Nanobody design against a Terrimonas DUF3868 protein

A proline in a surface loop is the landmark of this site on the DUF3868 domain-containing protein from Terrimonas sp. The starting nanobody met it with CDR1 and CDR3, while also laying CDR3 along a nearby strand. All structures and outcomes described here were computed rather than measured.

Target sequence: MKILITYLVTLTIFTLSCFGQKSINLIMSIDNQIAVGSLSNIEITLINHDDIKESIEVSYYPGNLSISDSGYKKLLSADIKYMLLTFNYFENCKSGQKKYNYEIEVKKSWLENHFTVLNIYNTNKRQYKNVYMPLPSKNYTYEVIYPGGSVRRVTKKMLSNDCN

Starting nanobody: EVQLQASGGGLVQAGGSLRLSCAASGSTFDPLAMAWYRQSPGKERELVAKSERYSKDYADSVKGRFTISNDAAKNTVDLQMNSLKPEDTAVYYCNAVVVNIGRSREVPVEVWGQGTQVTVSS

Predicted complex (target, then binder):
């Protein structure tokens, strides 16, 4: 009984040690593969109205982008003009390992979504080269998928024609 | 849907100046990038000037003579062209990369304006 209580207390302490961080439901894919590993230096770079940059280190695994409470407060500052998600990605190829630097402008609304899916495509690859237009001065592009529904006031039309 | 209209072209003598303007219409306009391209007869379209969130870039042939600027109040991006040369004669096109916002999806897309003719006489 004391050993079981010790394990329960230990497990509770581990869960409490994650307390005080903001978790954002973000799923990233790169070239149609879920980005599980091969990422490093994952940061949110803030650019203020004087074009001064500040980088906030974040941690990531699929479905979770974690930022400290102090870092999150900086994101909410009115002086922030742009927010960029920046990171390195490493791809293992027959010719060796390739390193990519990604920089994606993010919106505050993405941070508040119930979920956000960020799909990134390398436009130098044959399967994407004639399908996607690259971002300015980049060799990649993206798409973002998020909850499509909005909370709307119920209208007479919705009440008369809702098939759900 | 964003539409771009370029204006300000015309005939000018060498050494003169023109100011091109690219006006956006439609919904809220907050582009990732805006640019000016030009195309002379028998040549491919070339980048002249580009303005991104925190950088500007110019073709070597126009550096020091052309200046790209944004006017957020007018929803325009302008190209000030000084010390014009006959080699600058071309149709000038404005371009923007905007985020197309759908119900459940966002995608960056490219939008082009109609061309405006600039003719520089010697």
């Amino acid at each position: 009984m004391k050993i079981l209580i010790t394990y329960l207390v230990t497990l509770t302490i581990f869960t409490l040690s994650c307390f005080g961080q903001k978790s954002i439901n973000l799923i990233m894919s790169i070239d149609n593969q879920i980005a599980v590993g091969s990422l490093s230096n994952i940061e949110i770079t803030l650019i203020n109205h004087d074009d001064i940059k500040e980088s906030i280190e974040v941690s990531y695994y699929p479905g979770n982008l974690s930022i400290s409470d102090s870092g999150y407060k900086k994101l909410l500052s009115a002086d922030i003009k742009y927010m960029l998600l920046t990171f390195n990605y490493f791809e293992n190829c027959k010719s060796g390992q390739k390193k990519y630097n990604y920089e994606i402008e993010v919106k505050k609304s993405w941070l508040e979504n119930h979920f956000t899916v960020l799909n990134i495509y390398n436009t130098n690859k044959r399967q994407y080269k004639n399908v996607y237009m690259p971002l300015p001065s980049k060799n990649y592009t993206y798409e973002v998928i998020y909850p499509g529904g909005s909370v709307r006031r119920v209208t007479k039309k919705m009440l008369s024609n809702d098939c759900n | 849907e964003v539409q771009l209209q370029a204006s300000g072209g015309g005939l000018v003598q060498a050494g003169g100046s023109l100011r091109l303007s690219c006006a956006a219409s439609g919904s809220t306009f907050d582009p990732l990038a805006m640019a000016w391209y030009r195309q002379s007869p028998g040549k491919e379209r070339e980048l002249v000037a580009k303005s991104e969130r925190y950088s500007k870039d110019y073709a070597d042939s126009v550096k020091g003579r052309f200046t790209i600027s944004n006017d957020a109040a007018k929803n325009t991006v302008d190209l000030q062209m000084n010390s014009l040369k006959p080699e600058d004669t071309a149709v000038y096109y404005c371009n923007a990369v905007v985020v197309n916002i759908g119900r459940s999806r966002e995608v960056p897309v490219e939008v082009w304006g109609q061309g405006t003719q600039v003719t520089v006489s010697s």

Numbering is sequential along each chain, with no antibody scheme. Each mutant was built on and compared with the baseline, the best design up to that point.

K50R changed a CDR2 lysine that hydrogen-bonded to target S137. The model suggested that it left affinity higher than before. The arginine gave up that bond and lay against target P136, so covering the proline ring was probably worth more. This mutant became the baseline.

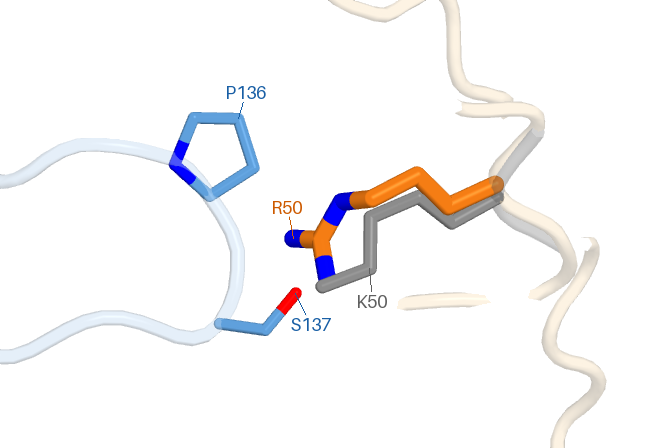
K50R beside target P136 and S137, with the old side chain gray, the new one orange and target residues blue. Throughout, dashed lines are the polar contacts of just the one model drawn; the description keeps to bonds found in a majority of the models.

R103G+S104G+R105F rewrote part of CDR3. Binder R103 had skimmed the loop around target G149, binder S104 had paired backbones with target Y146, and binder R105 had salt-bridged target E143 and touched I145. Here the mutations raised predicted binding, and all were kept. Binder G103 gained a backbone bond to target S150, G104 retained the pairing, and F105 rested on target E143, I145 and R152. Glycine flexibility and aromatic packing may both have helped, but their shares were not separable.

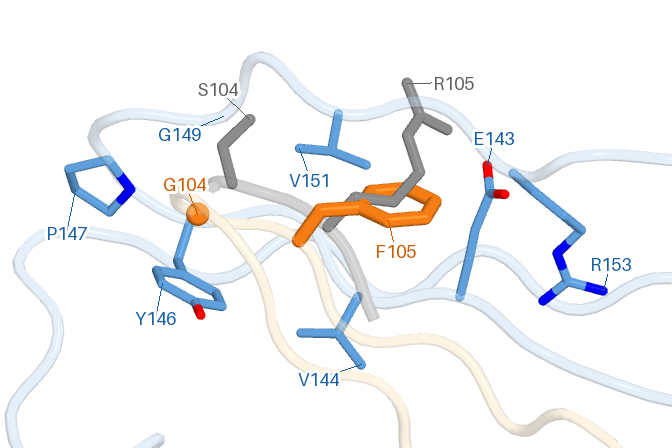
R105F and S104G near target E143, Y146 and V151.

R50K+V99I restored lysine where arginine had covered target P136, and enlarged a CDR3 valine that grazed target K107 and Y142. The prediction was a large setback. The lysine returned to target S137, while the isoleucine remained as marginal as the valine. Lost proline packing likely contributed, as K50R implied, though V99I may have added to the cost.

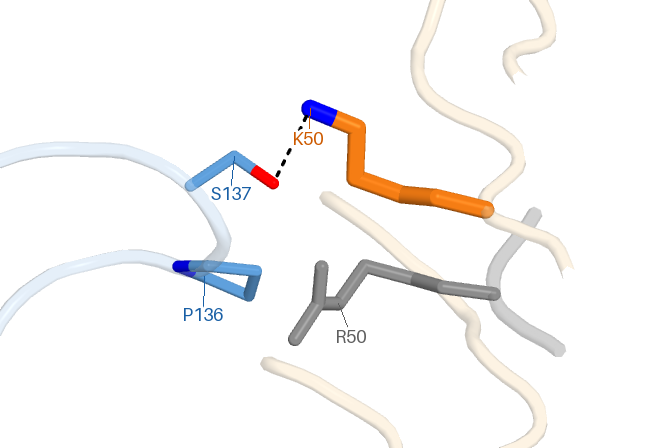
R50K beside target P136 and S137.

R50L+G102L replaced the same arginine on target P136 and a CDR3 glycine with no lasting contact. Predicted affinity was roughly maintained, and the baseline stood. Binder L50 also covered the proline, and L102 only brushed target V151. This suggested that position 50 needed packing more than charge.

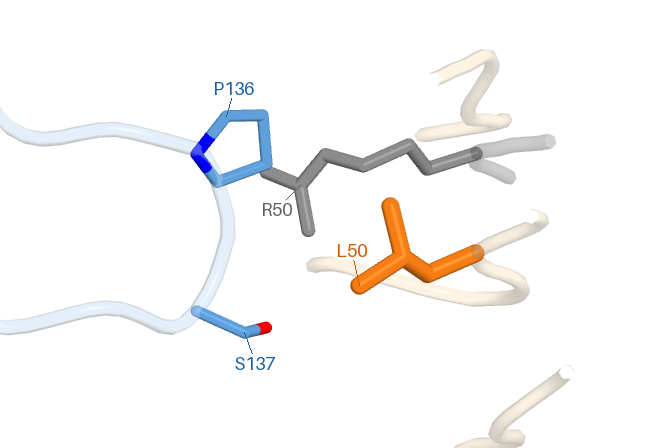
R50L beside target P136 and S137.

R53Y+F105R changed a CDR2 arginine that leaned on target Y82 and salt-bridged target E105, along with the phenylalanine over target E143, I145 and R152. The pair greatly weakened modelled binding. Binder Y53 touched target Y82, L84 and E105 without a salt bridge, and neighbouring Y54 traded target L84 and E103 for a hydrogen bond to target K53. Binder R105 regained its bridge to target E143 but left I145. Either the CDR2 disturbance or the lost ring could explain the drop.

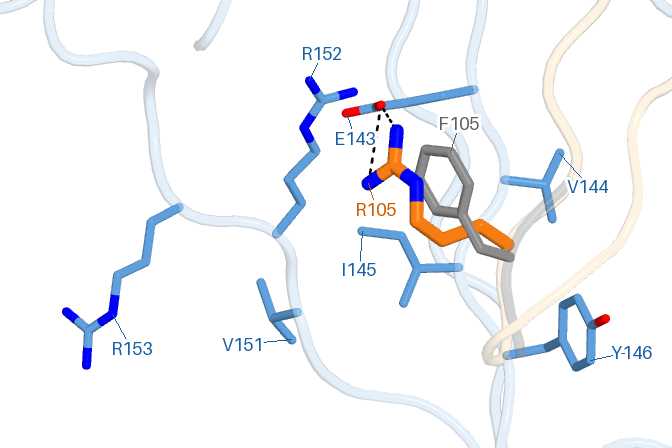
F105R near target E143, I145 and R152.

Y54A+F105W trimmed a CDR2 tyrosine that lay on target I47 and L84 and hydrogen-bonded to target E103, and enlarged the ring over target I145. With these mutations, predicted binding weakened. The alanine scarcely reached the target, while the tryptophan kept the phenylalanine's partners and added target R153. Any gain there apparently did not cover the loss of the tyrosine.

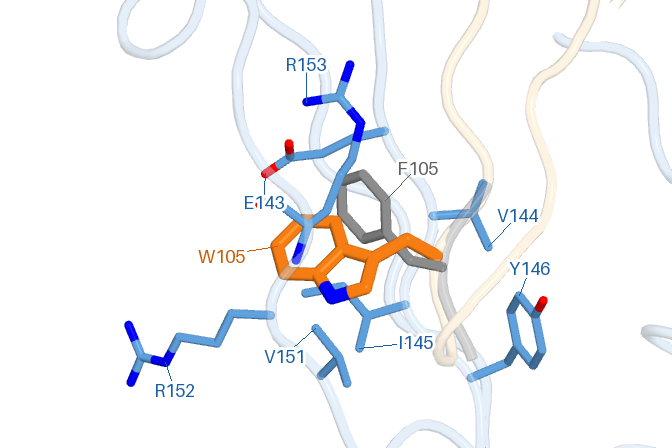
F105W near target E143, I145, R152 and R153.

I101P+G104A altered a CDR3 isoleucine that grazed target K107 and Y146, and the glycine paired with the Y146 backbone. The model put affinity lower than before. The proline made no persistent contact, and the alanine kept the backbone bond while also touching target Y146. These contacts did not explain the loss, although either mutation could have restricted the loop's shape.

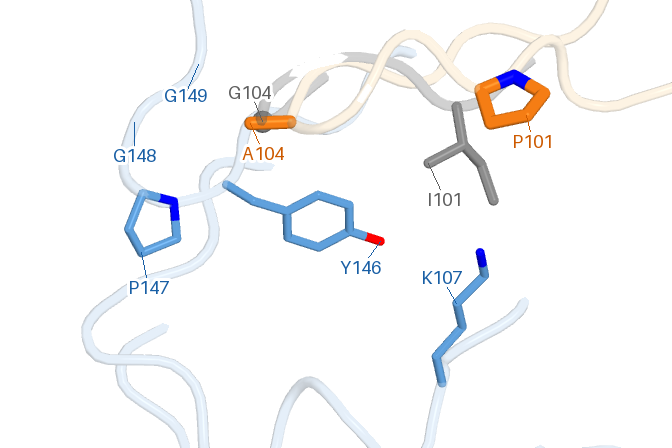
G104A and I101P near target K107 and Y146.

E52F+Y54K replaced the CDR2 glutamate bonded to target S137 and the tyrosine on target I47, L84 and E103. Here the pair lowered computed binding. Binder F52 met target P136, K54 turned to target D51, and binder R53 switched its salt bridge from target E105 to E103. The new packing seemingly did not repay the lost hydrogen bonds and rearrangement.

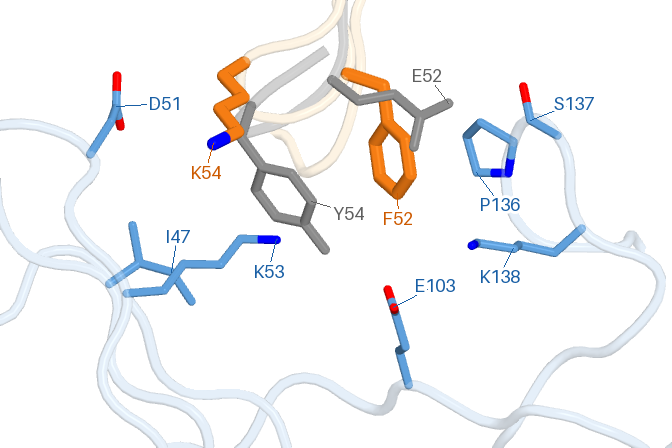
Y54K and E52F near target D51, E103, P136 and S137.

E110V changed a glutamate late in CDR3 that rested against target M133. The predicted result was a major setback. The valine had no stable partner, and binder A33 in CDR1 came away from target P136. The shorter, branched side chain probably could not reach the methionine and may have shifted how the nanobody sat.

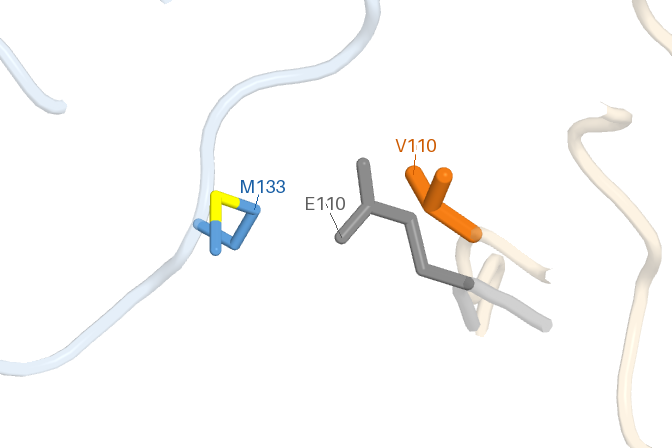
E110V beside target M133.

G104W put tryptophan in place of the glycine paired with target Y146. Predicted affinity worsened sharply. The backbone bond survived, and the ring touched target Y146, G148, G149 and V151, so lost contacts were not the explanation. Together with the serine and alanine variants, this suggested that the loop preferred glycine's small size or backbone freedom.

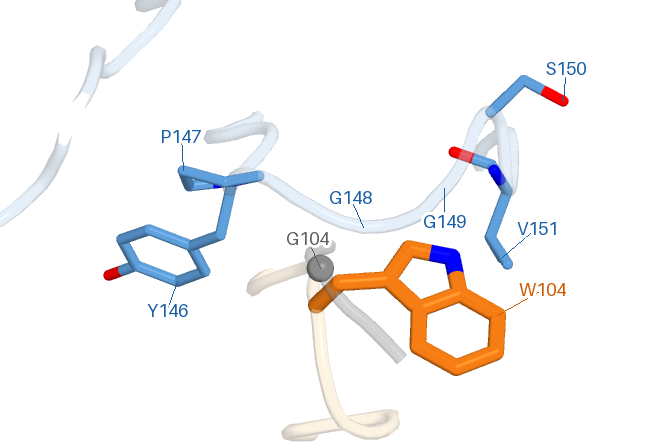
G104W along the target segment from Y146 to V151.

V97E placed an acid where a CDR3 valine sat against target P136. It severely weakened predicted binding, and the model could not place the nanobody reliably. No new contacts could be read, but pushing a charge against the nonpolar proline was a plausible cause.

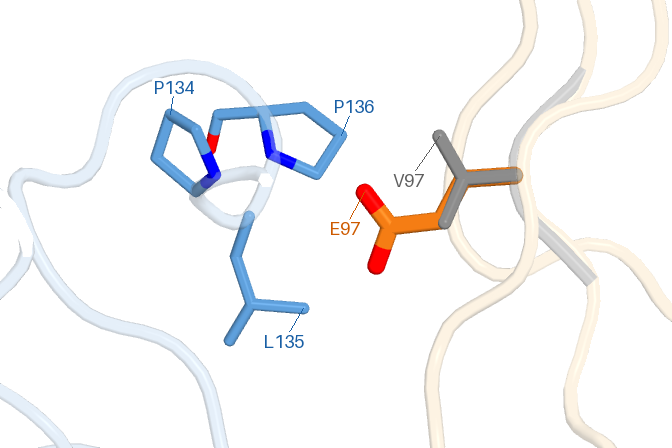
V97E overlaid on the baseline pose, near target P134, L135 and P136.

E106L+E110V removed a pair of CDR3 glutamates. Binder E106 had salt-bridged target K107, paired backbones with target V144 and touched Y146, while binder E110 had rested on target M133. With both replaced, modelled binding fell steeply, and no dependable arrangement emerged. E110V had been very damaging alone, so the cost of E106L remained unknown.

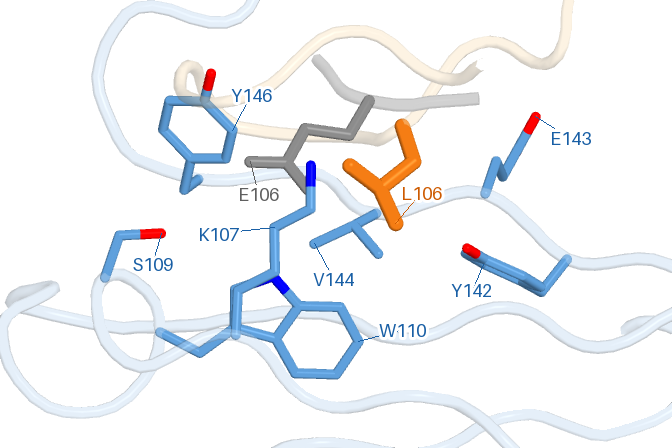
E106L overlaid on the baseline pose, near target K107, W110, V144 and Y146.

Y54R+D57P changed the tyrosine on target I47, L84 and E103 and a CDR2 aspartate with no regular partner. The model suggested higher affinity than before, and this became the baseline. Binder R54 stayed on target L84 and salt-bridged target E103, despite the like charge of target K53 nearby. Binder P57 just brushed target S137, while binder E52 and E106 gained packing on target P136 and W110 respectively. Unlike alanine or lysine, arginine preserved the links to L84 and E103, which may explain the gain, though the proline could also have steadied the loop.

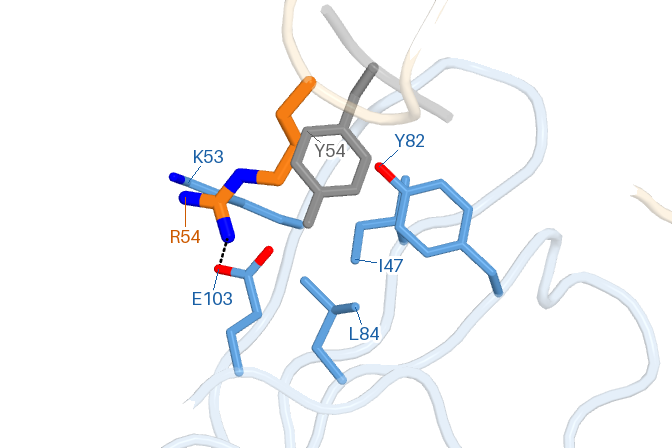
Y54R among target I47, K53, L84 and E103.

I101P+V107S changed CDR3 residues at the fringe of the interface, the isoleucine grazing target K107 and Y146 and the valine grazing target Y142. Here the pair raised predicted binding, and both were carried forward. Binder P101 remained peripheral, S107 settled against target E143, and binder V99 gained a backbone hydrogen bond to target K107 and contact with target W110. The loop apparently seated more closely. I101P had also appeared in a setback with G104A, so its own contribution was uncertain.

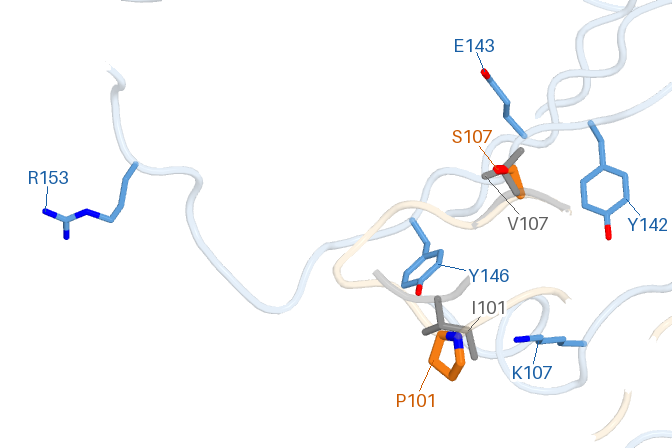
V107S and I101P near target K107, Y142, E143 and Y146.

R53F+E106Y exchanged charged residues for aromatics. Binder R53 had engaged target Y82 and E105, and binder E106 had bridged to target K107 and hydrogen-bonded to target W110, V144 and Y146. The prediction was a severe setback, with no trustworthy binding geometry. Neither ring could form a salt bridge, a likely reason, although the blame could not be divided.

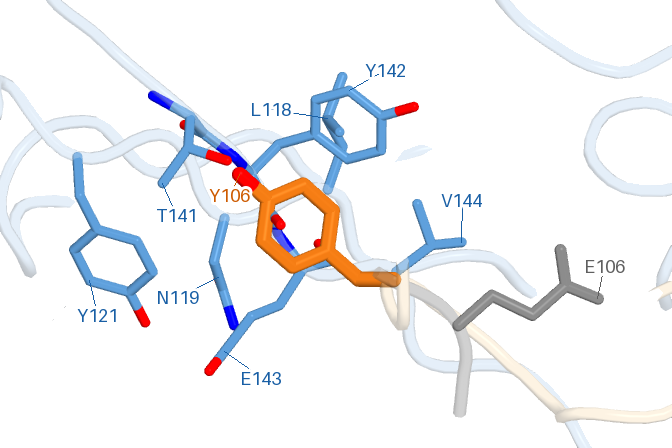
E106Y overlaid on the baseline pose, near target Y121, Y142 and V144.

F105N put a small polar side chain where the CDR3 ring covered target E143 and I145. Computed affinity worsened. The asparagine touched target I145 and R152 and bonded to the R152 backbone, but binder V99 lost its hold on target K107 and W110. The ring may therefore have helped position the wider loop.

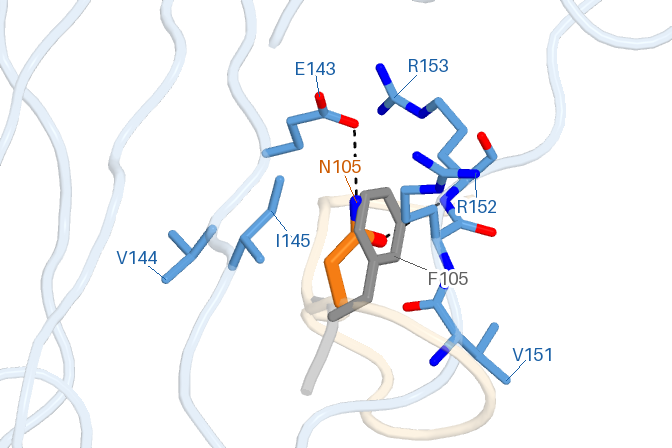
F105N near target E143, I145 and R152.

The best design overall was the baseline reached with I101P+V107S. It carried K50R+Y54R+D57P+I101P+R103G+S104G+R105F+V107S, had a confidently modelled interface, and was predicted to bind far better than the start.

Final nanobody: EVQLQASGGGLVQAGGSLRLSCAASGSTFDPLAMAWYRQSPGKERELVARSERRSKPYADSVKGRFTISNDAAKNTVDLQMNSLKPEDTAVYYCNAVVVNPGGGFESPVEVWGQGTQVTVSS

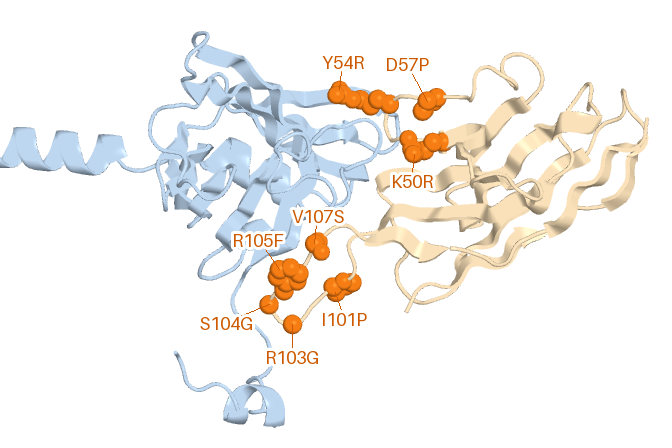
The final complex, with the target pale blue, the binder pale orange and side chains that differ from the start as orange spheres.

The predictions favored a binder that surrounded target P136, using A33, E52, V97 and an arginine or perhaps leucine at position 50. Nearby, binder E110 reached target M133, and binder P108, never varied, lay on target L135 and Y142. Target E105 and E103 were best met by arginines at binder positions 53 and 54. In CDR3, the favored arrangement paired backbones with target V144 and Y146, with glycines at binder 103 and 104, phenylalanine at 105 over target I145, and glutamate at 106 facing target K107 and W110. Binder P57, P101 and S107 were supported only in combinations, as were several of these preferences.

The clearest things to avoid in the binder were an acid at 97, bulk at 104, asparagine in place of the ring at 105, and valine at 110. Combined mutations also argued against giving up the salt bridges at 53 and 106. Extra contacts alone did not ensure better predicted binding, which tended to follow designs that kept the proline covered, the charges paired and CDR3 closely seated.